Biochemist: The target is gelsolin-like protein 2 from Saccostrea cucullata.

Target sequence: MNSLPGILLNAAVVYTRDHEFYHALTEDDVPDEAENMKPKDLTVELFRLSDASGNLTFKVEKSGSVSTSDLDSKDVFIVDTKKDVFVWIGLETSVAERKNAITYAHKYLQKTDHPLLSVTCLSEGKHDRQIRMALSA

Starting minibinder sequence: SSRRRRRDEIERAIRIIRFLLKVLRPRMQRLYRRIRRNPGGGDNRRLRRRLNRLLRIYIELLQILFELQ

Backbone model:
């Protein structure tokens, strides 16, 4: 594993000076009229990302009322609350599930009418209060 | 102590990454809205390339942020 300070220094230096990141931020900064990108359908949706079958599968698990009892320690879940998106990582998840979680969440979001809602990763045990608050709102 | 110094570096890194994510999001939103507003527009290939570049950076930063938890 790369050292943490080295990863951060590299990202900060490379992205903020002459790298593609800096140029991408400055090239197309023409003001645009604000447009509402709020979703039309506000139904909460729960997705399960699992490799229990031998391959990664991404499926709707539940729609409507979603609670923490719907979250299984063995898999990753994506919760689209239509205000925010949460990626919840169970304690017994595989490496493949954890590594692919954020990518699957964004691939899903690109197909929606709210593709750039905030995505927050939460771990079972570590962020139990935060996921409870997110589901009860 | 070296433990405190390391924790301070992690917290600073988290703050930097969160700032970069905050800067990226509105720019990606603008690109996305411009593409959706004019689906047959002549500039959409350029806008999609820019959006894809920013999205790759955004996903990488989110992954690093998650690993720092």
């Amino acid at each position: 594993m790369n050292s943490l300070p080295g990863i951060l220094l590299n990202a900060a230096v490379v992205y903020t000076r002459d790298h593609e990141f800096y140029h991408a931020l400055t090239e197309d900064d023409v003001p645009d009229e604000a447009e509402n990108m709020k979703p039309k359908d506000l139904t909460v949706e729960l997705f399960r990302l699992s490799d229990a079958s031998g391959n990664l599968t991404f499926k709707v698990e539940k729609s409507g009322s979603v609670s923490t009892s719907d979250l299984d320690s063995k898999d990753v879940f994506i919760v689209d609350t239509k205000k925010d998106v949460f990626v919840w990582i169970g304690l017994e998840t595989s490496v493949a599930e954890r590594k692919n979680a954020i990518t699957y969440a964004h691939k899903y979001l690109q197909k929606t009418d709210h593709p750039l809602l905030s995505v927050t990763c939460l771990s079972e045990g570590k962020h139990d209060r935060q996921i409870r608050m997110a589901l009860s709102a | 102590s070296s433990r405190r110094r390391r924790r301070d570096e992690i917290e600073r890194a988290i703050r930097i990454i969160r700032f970069l994510l905050k800067v990226l999001r509105p720019r990606m939103q603008r690109l996305y809205r411009r593409i959706r507003r004019n689906p047959g527009g002549g500039d959409n290939r350029r806008l999609r390339r820019r959006l894809n570049r920013l999205l790759r950076i955004y996903i990488e930063l989110l992954q690093i942020l998650f690993e720092l938890q």

Structural biologist: All structures and binding effects here are predicted by computation rather than measured.

Biochemist: What does Arg25Val + Arg36Met do in the binder's first helix?

Structural biologist: Predicted affinity falls. Arg25 originally rests against target Ser118, while Arg36 grazes the target near Met37 and Pro115. The candidate cannot be placed reliably, so its new contacts are unknown. The starting design remains the baseline.

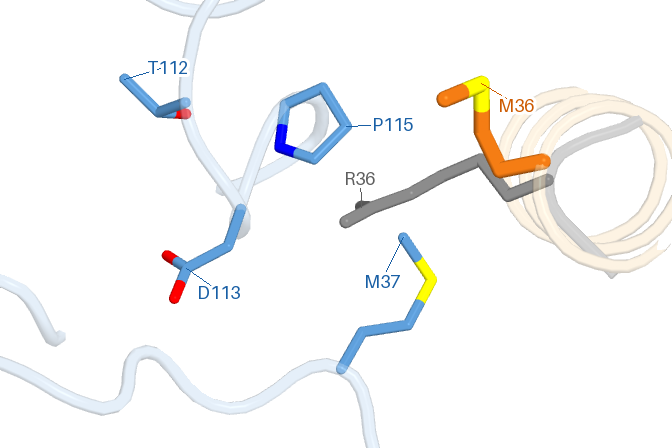
Arg36Met overlaid on the baseline pose, with the old side chain gray, the new one orange, and target Met37, Thr112, Asp113 and Pro115 blue. Throughout, dashed lines are the polar contacts of just the one model drawn; the text goes by what most predictions agree on, which may be fewer bonds.

Biochemist: And Leu47Gln + Arg50Leu + Leu68Lys, in the second helix?

Structural biologist: Computed binding goes down. Leucine cannot keep Arg50's salt bridge to target Glu27, which may contribute, but three residues change together and the new pose is uncertain.

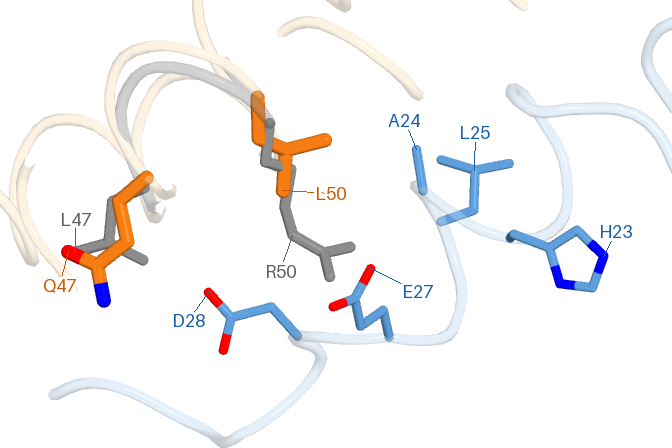
Arg50Leu + Leu47Gln overlaid on the baseline pose, near target His23, Glu27 and Asp28.

Biochemist: How about Tyr32Phe + Ile57Lys + Leu61Tyr?

Structural biologist: The modelled interaction gets weaker. In the baseline, Tyr32 lies against target Met37, Pro115 and Leu116, and Ile57 against target Tyr15 and Phe21. A charged lysine may suit those aromatic rings poorly, though no dependable pose confirms it.

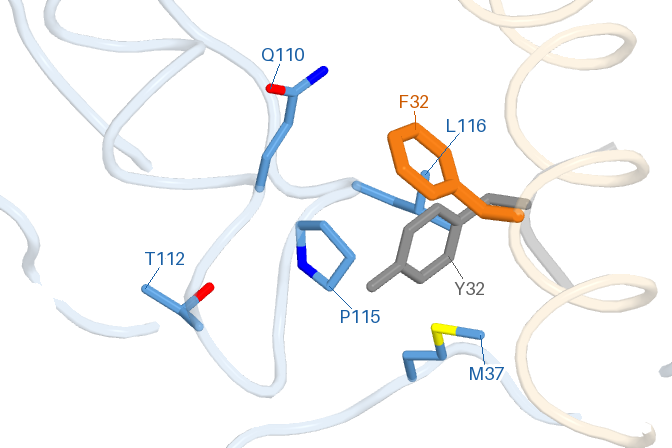
Tyr32Phe beside target Met37, Pro115 and Leu116.

Biochemist: What happens with Arg27His alone?

Structural biologist: Predicted affinity is about level, so the baseline stays. Arg27 touches target Leu25 and pairs with target Asp29. Histidine's placement is unclear, but the result suggests that this salt bridge is dispensable.

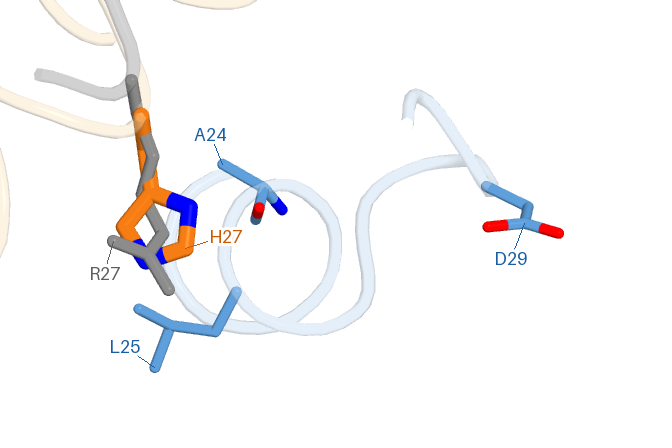
Arg27His with target Ala24, Leu25 and Asp29.

Biochemist: What about Glu9Asp + Leu24Val + Arg36Lys?

Structural biologist: Together they are expected to hurt. Leu24 meets target Phe21, while the other two only brush the target. Valine might fall short of that ring, although the candidate's geometry is unresolved.

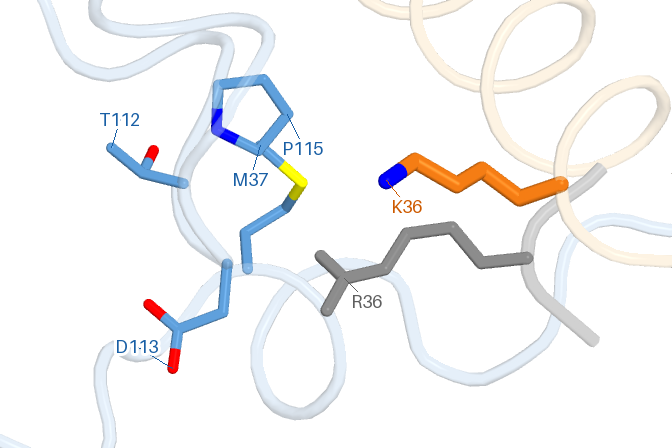
Arg36Lys near target Met37, Asp113 and Pro115.

Biochemist: And Tyr32Arg + Ile64Arg?

Structural biologist: Predicted affinity falls. Both introduce charge near nonpolar surface: Tyr32 sits by target Met37 and Leu116, and Ile64 just reaches target Ile7. Without a trustworthy new pose, that mismatch is only a possible cause.

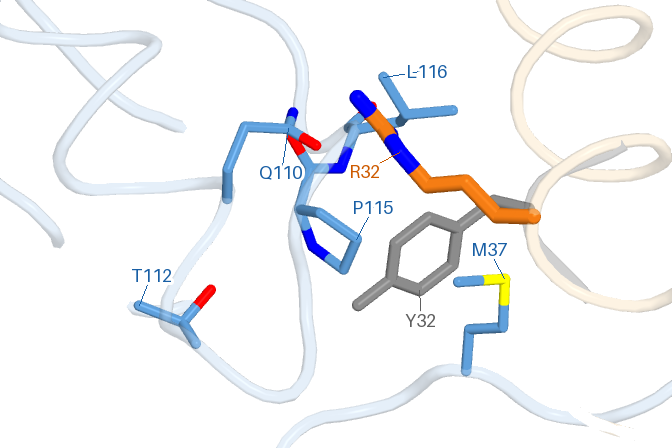
Tyr32Arg overlaid on the baseline pose, beside target Met37, Pro115 and Leu116.

Biochemist: How does Gln29Lys + Tyr32Phe + Arg34Lys fare?

Structural biologist: Computed binding goes down. Gln29 and Tyr32 both lean on target Leu116, whereas Arg34 has no stable partner. The substitutions may disturb that patch, but the model does not settle on an arrangement.

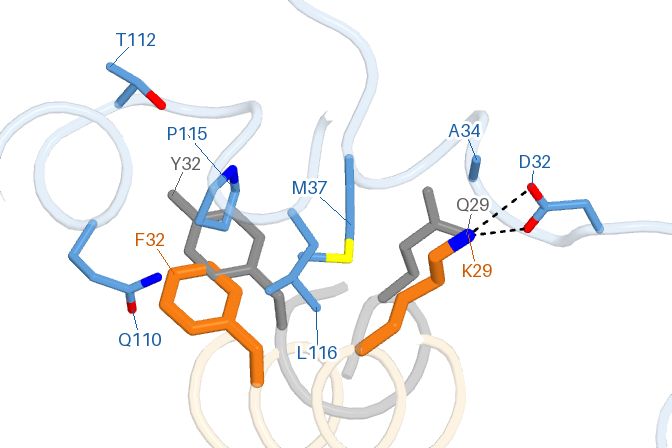
Tyr32Phe + Gln29Lys with target Asp32, Met37 and Leu116.

Biochemist: What does Pro26Arg do?

Structural biologist: Predicted affinity rises, making this the baseline. Proline has no lasting target contact, while arginine forms a salt bridge with target Asp29. Binder Leu54 and Glu60 also gain packing against target Glu20 and Tyr15, respectively. Removing proline may steady the first helix too, since it cannot donate a backbone hydrogen bond.

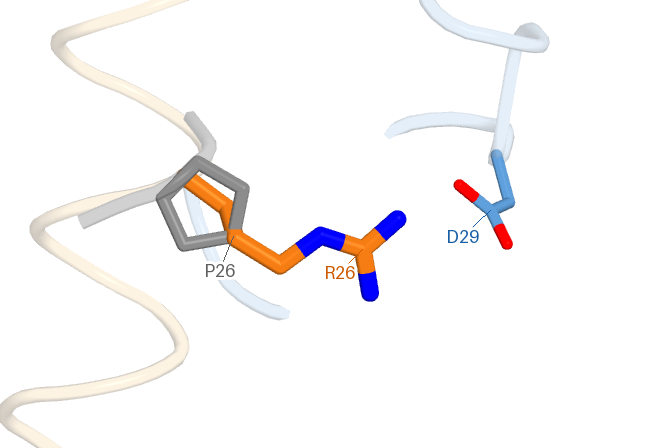
Pro26Arg and target Asp29.

Biochemist: And Tyr58Arg + Gln63Lys, in the second helix?

Structural biologist: The modelled interaction gets stronger, and both carry forward. Position 58 trades packing against target His106 for hydrogen bonds to the backbone of target Pro115 and Leu117. Gln63's hydrogen bond to the backbone of target Lys99 goes, and lysine only skims target Ile102 and Thr103. Binder Arg25 also loses its bond to target Leu116. Arginine suits backbone carbonyls well, so Arg58 plausibly outweighs these losses, but its effect is not isolated.

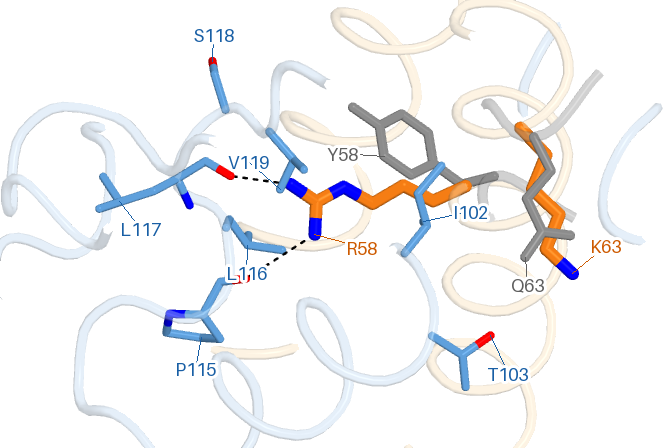
Tyr58Arg + Gln63Lys with target Ile102, Thr103, Pro115 and Leu117.

Biochemist: What comes of Arg7Glu + Arg18Glu + Gln29Ile?

Structural biologist: Computed binding goes up, and all three join the baseline. Ile29 gives up glutamine's hydrogen bond to the backbone of target Glu35 but stays against target Leu116, a good hydrophobic match. Binder Arg25 regains its bond to that leucine's backbone, while binder Tyr32 and Leu55 lose target Gln110. Positions 7 and 18 have no steady target partners before or after, though the glutamates might ease repulsion within this arginine-rich binder.

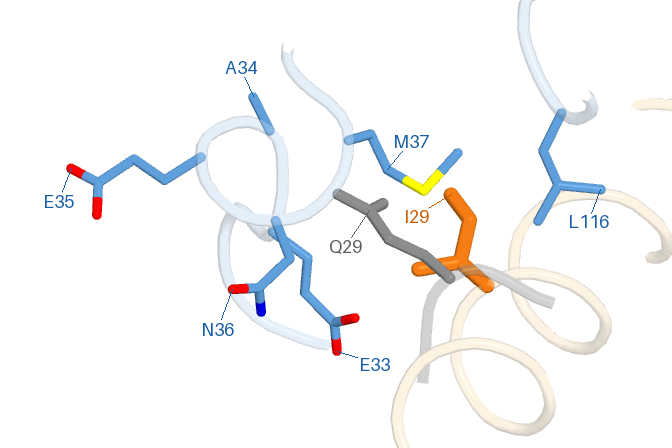
Gln29Ile among target Glu35, Met37 and Leu116.

Biochemist: How about Arg36Gln + Leu51Met?

Structural biologist: That pair is expected to hurt and is not kept. Position 36 loses a faint contact with target Asn36, position 51 stays off the interface, and binder Ile57 shifts from target Tyr15 to Val14. These small changes offer no clear explanation.

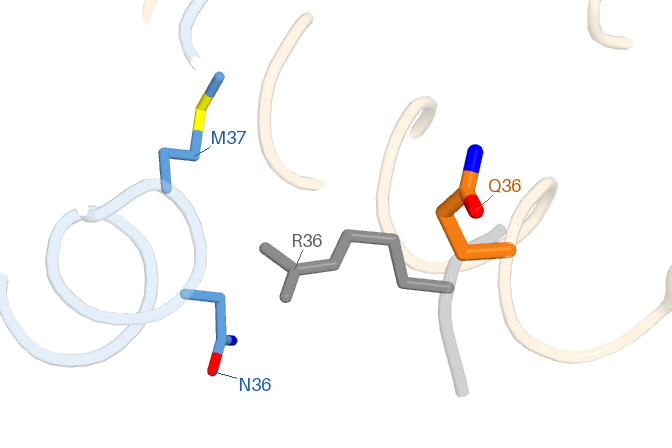
Arg36Gln near target Asn36 and Met37.

Biochemist: And Arg27Asn + Leu31Arg + Leu68Trp?

Structural biologist: Predicted affinity falls sharply, so the baseline stands. Arg27 by now bridges to target Glu20 and Glu27, whereas asparagine keeps only the contact with target Ala24. Binder Arg26 also loses target Asp29. Arg31 gains a salt bridge to target Glu20, and Trp68 meets target Leu4, but these apparently cannot make up for the lost charge pairs.

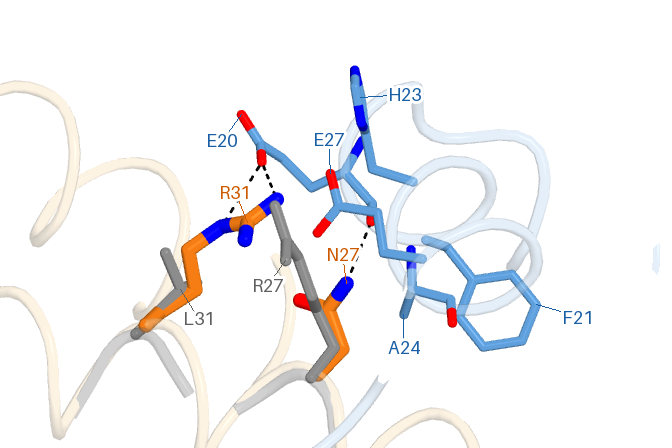
Arg27Asn + Leu31Arg with target Glu20, Ala24 and Glu27.

Biochemist: What does Ile59Val do?

Structural biologist: The modelled interaction gets stronger, and valine is retained. Either side chain rests on target His106, but binder Leu55 now recovers its contact with target Gln110. The smaller residue may let the second helix settle closer.

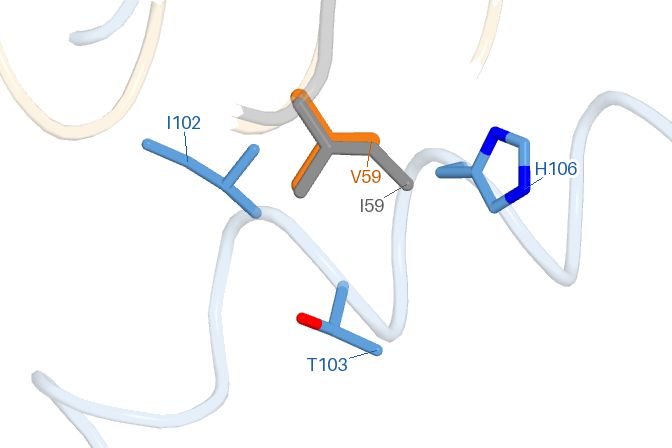
Ile59Val beside target Ile102, Thr103 and His106.

Biochemist: And Tyr32Asp?

Structural biologist: Computed binding hardly moves, and tyrosine stays. Aspartate keeps target Leu116 but loses Met37 and Pro115, and binder Leu54 leaves target Glu20. The ring seems unnecessary here, which cautions against blaming position 32 for the earlier combined results.

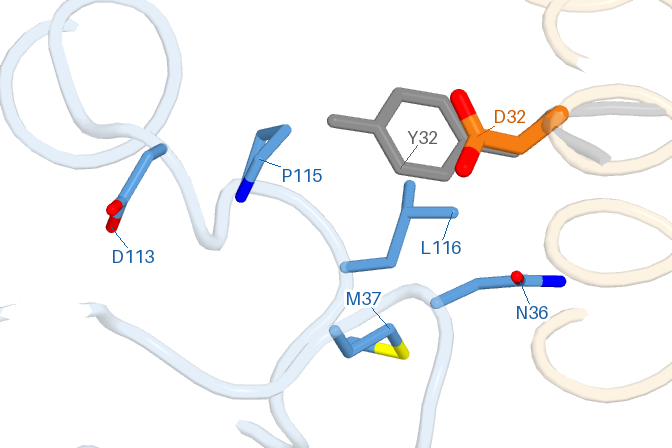
Tyr32Asp with target Met37, Pro115 and Leu116.

Biochemist: What about Arg53Asp?

Structural biologist: Predicted affinity is essentially unchanged, as is the baseline. The salt bridge to target Asp18 disappears, along with binder Leu54's contact with target Glu20, while binder Val23 gains target Phe21. That bridge probably adds little, or the new packing offsets its loss.

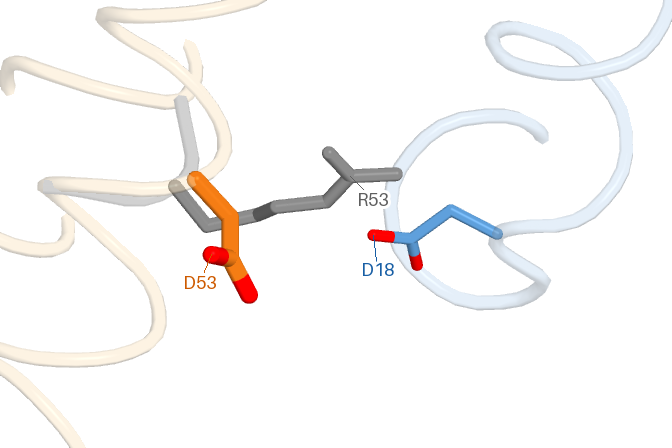
Arg53Asp and target Asp18.

Biochemist: How does Phe66Val + Gln69Leu fare, at the binder's C-terminus?

Structural biologist: It is expected to help, and becomes the baseline. Position 66 keeps target Cys121 and exchanges target Ile89 for Ile102. Position 69 swaps a backbone hydrogen bond with target Lys126 for packing along the target strand at Cys121, Leu122 and Ser123. Aliphatic side chains may fit this surface better. Farther away, binder Arg25 and Arg36 gain contacts with target Ser118 and Asn36, respectively, while binder Leu55 loses target Gln110.

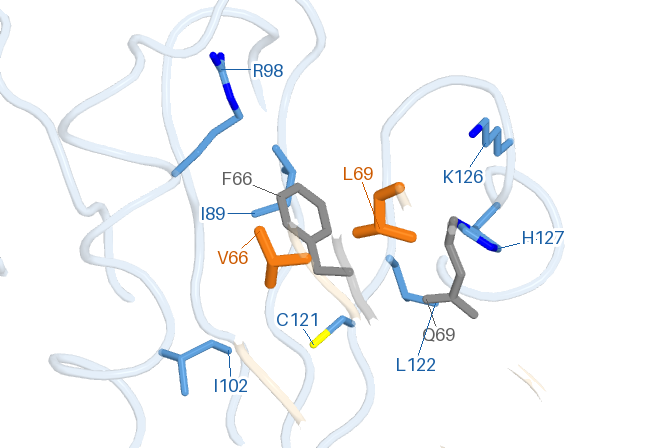
Phe66Val + Gln69Leu with target Ile89, Ile102, Cys121, Leu122 and Lys126.

Biochemist: What happens with Glu60Ala?

Structural biologist: The modelled interaction holds steady, and the substitution is not adopted. Neither side chain engages the target consistently, which fits that result.

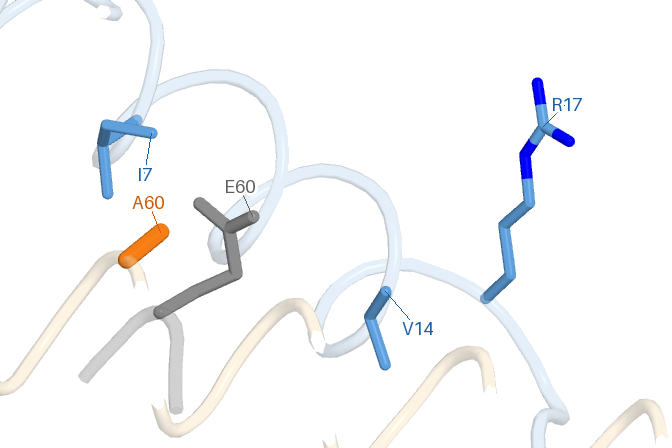
Glu60Ala near target Ile7, Val14 and Arg17.

Biochemist: And Glu60Ala + Ile64Arg?

Structural biologist: Computed binding is about the same, so neither is kept. Like isoleucine, Arg64 lies against target Ala11, perhaps through its aliphatic stem, and Ala60 meets target Tyr15. Other changes may cancel: binder Leu20 gains target Leu25, for example, while binder Arg27 loses its bridge to target Glu20.

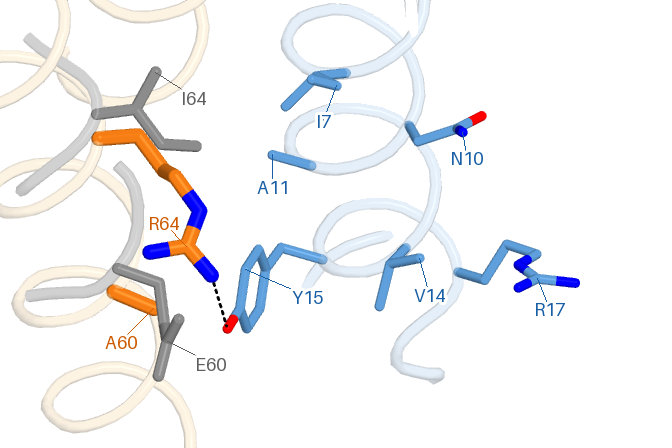
Glu60Ala + Ile64Arg with target Ile7, Ala11 and Tyr15.

Biochemist: Which design comes out best overall?

Structural biologist: The one carrying Arg7Glu + Arg18Glu + Pro26Arg + Gln29Ile + Tyr58Arg + Ile59Val + Gln63Lys + Phe66Val + Gln69Leu. Its predicted affinity is far above the starting design's, and its interface is modelled with confidence.

Final sequence: SSRRRREDEIERAIRIIEFLLKVLRRRMIRLYRRIRRNPGGGDNRRLRRRLNRLLRIRVELLKILVELL

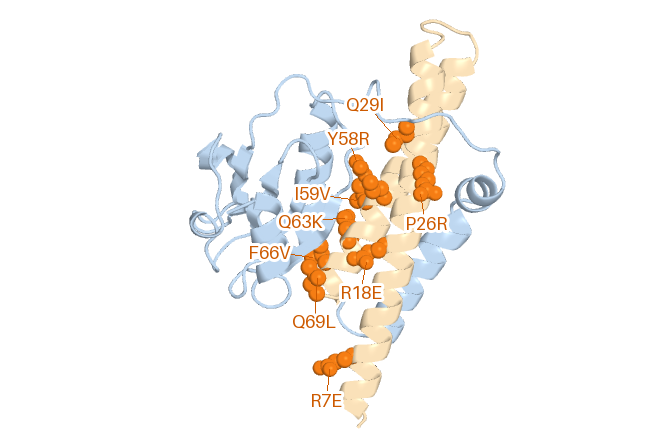
The final complex, with the target pale blue, the binder pale orange, and side chains that differ from the start as orange spheres.

Biochemist: So what does this target want from a binder?

Structural biologist: The predictions favor arginines facing its acidic patch, with binder Arg27, Arg30 and Arg50 pairing with target Glu20 or Glu27. Arginine is also preferred to proline at binder position 26, although its salt bridge does not persist in the final model. Around target Leu116, they favor hydrophobic Met28 and Ile29 on the binder, with Arg25 and Arg58 donating hydrogen bonds to the target loop's backbone.

Elsewhere they favor aliphatic packing: binder Leu20 and Leu24 on target Phe21, binder Val59 and Leu62 around target Ile102, and binder Val66 and Leu69 by target Cys121. Binder positions 32, 53, 60 and 64 tolerate the substitutions made on the later baselines.

The predictions argue against removing several salt bridges at once and, more tentatively, against shortening binder Leu24, putting charge at position 57, or replacing Arg36 or Arg50. Those warnings all come from combined substitutions, so none is pinned to a single residue.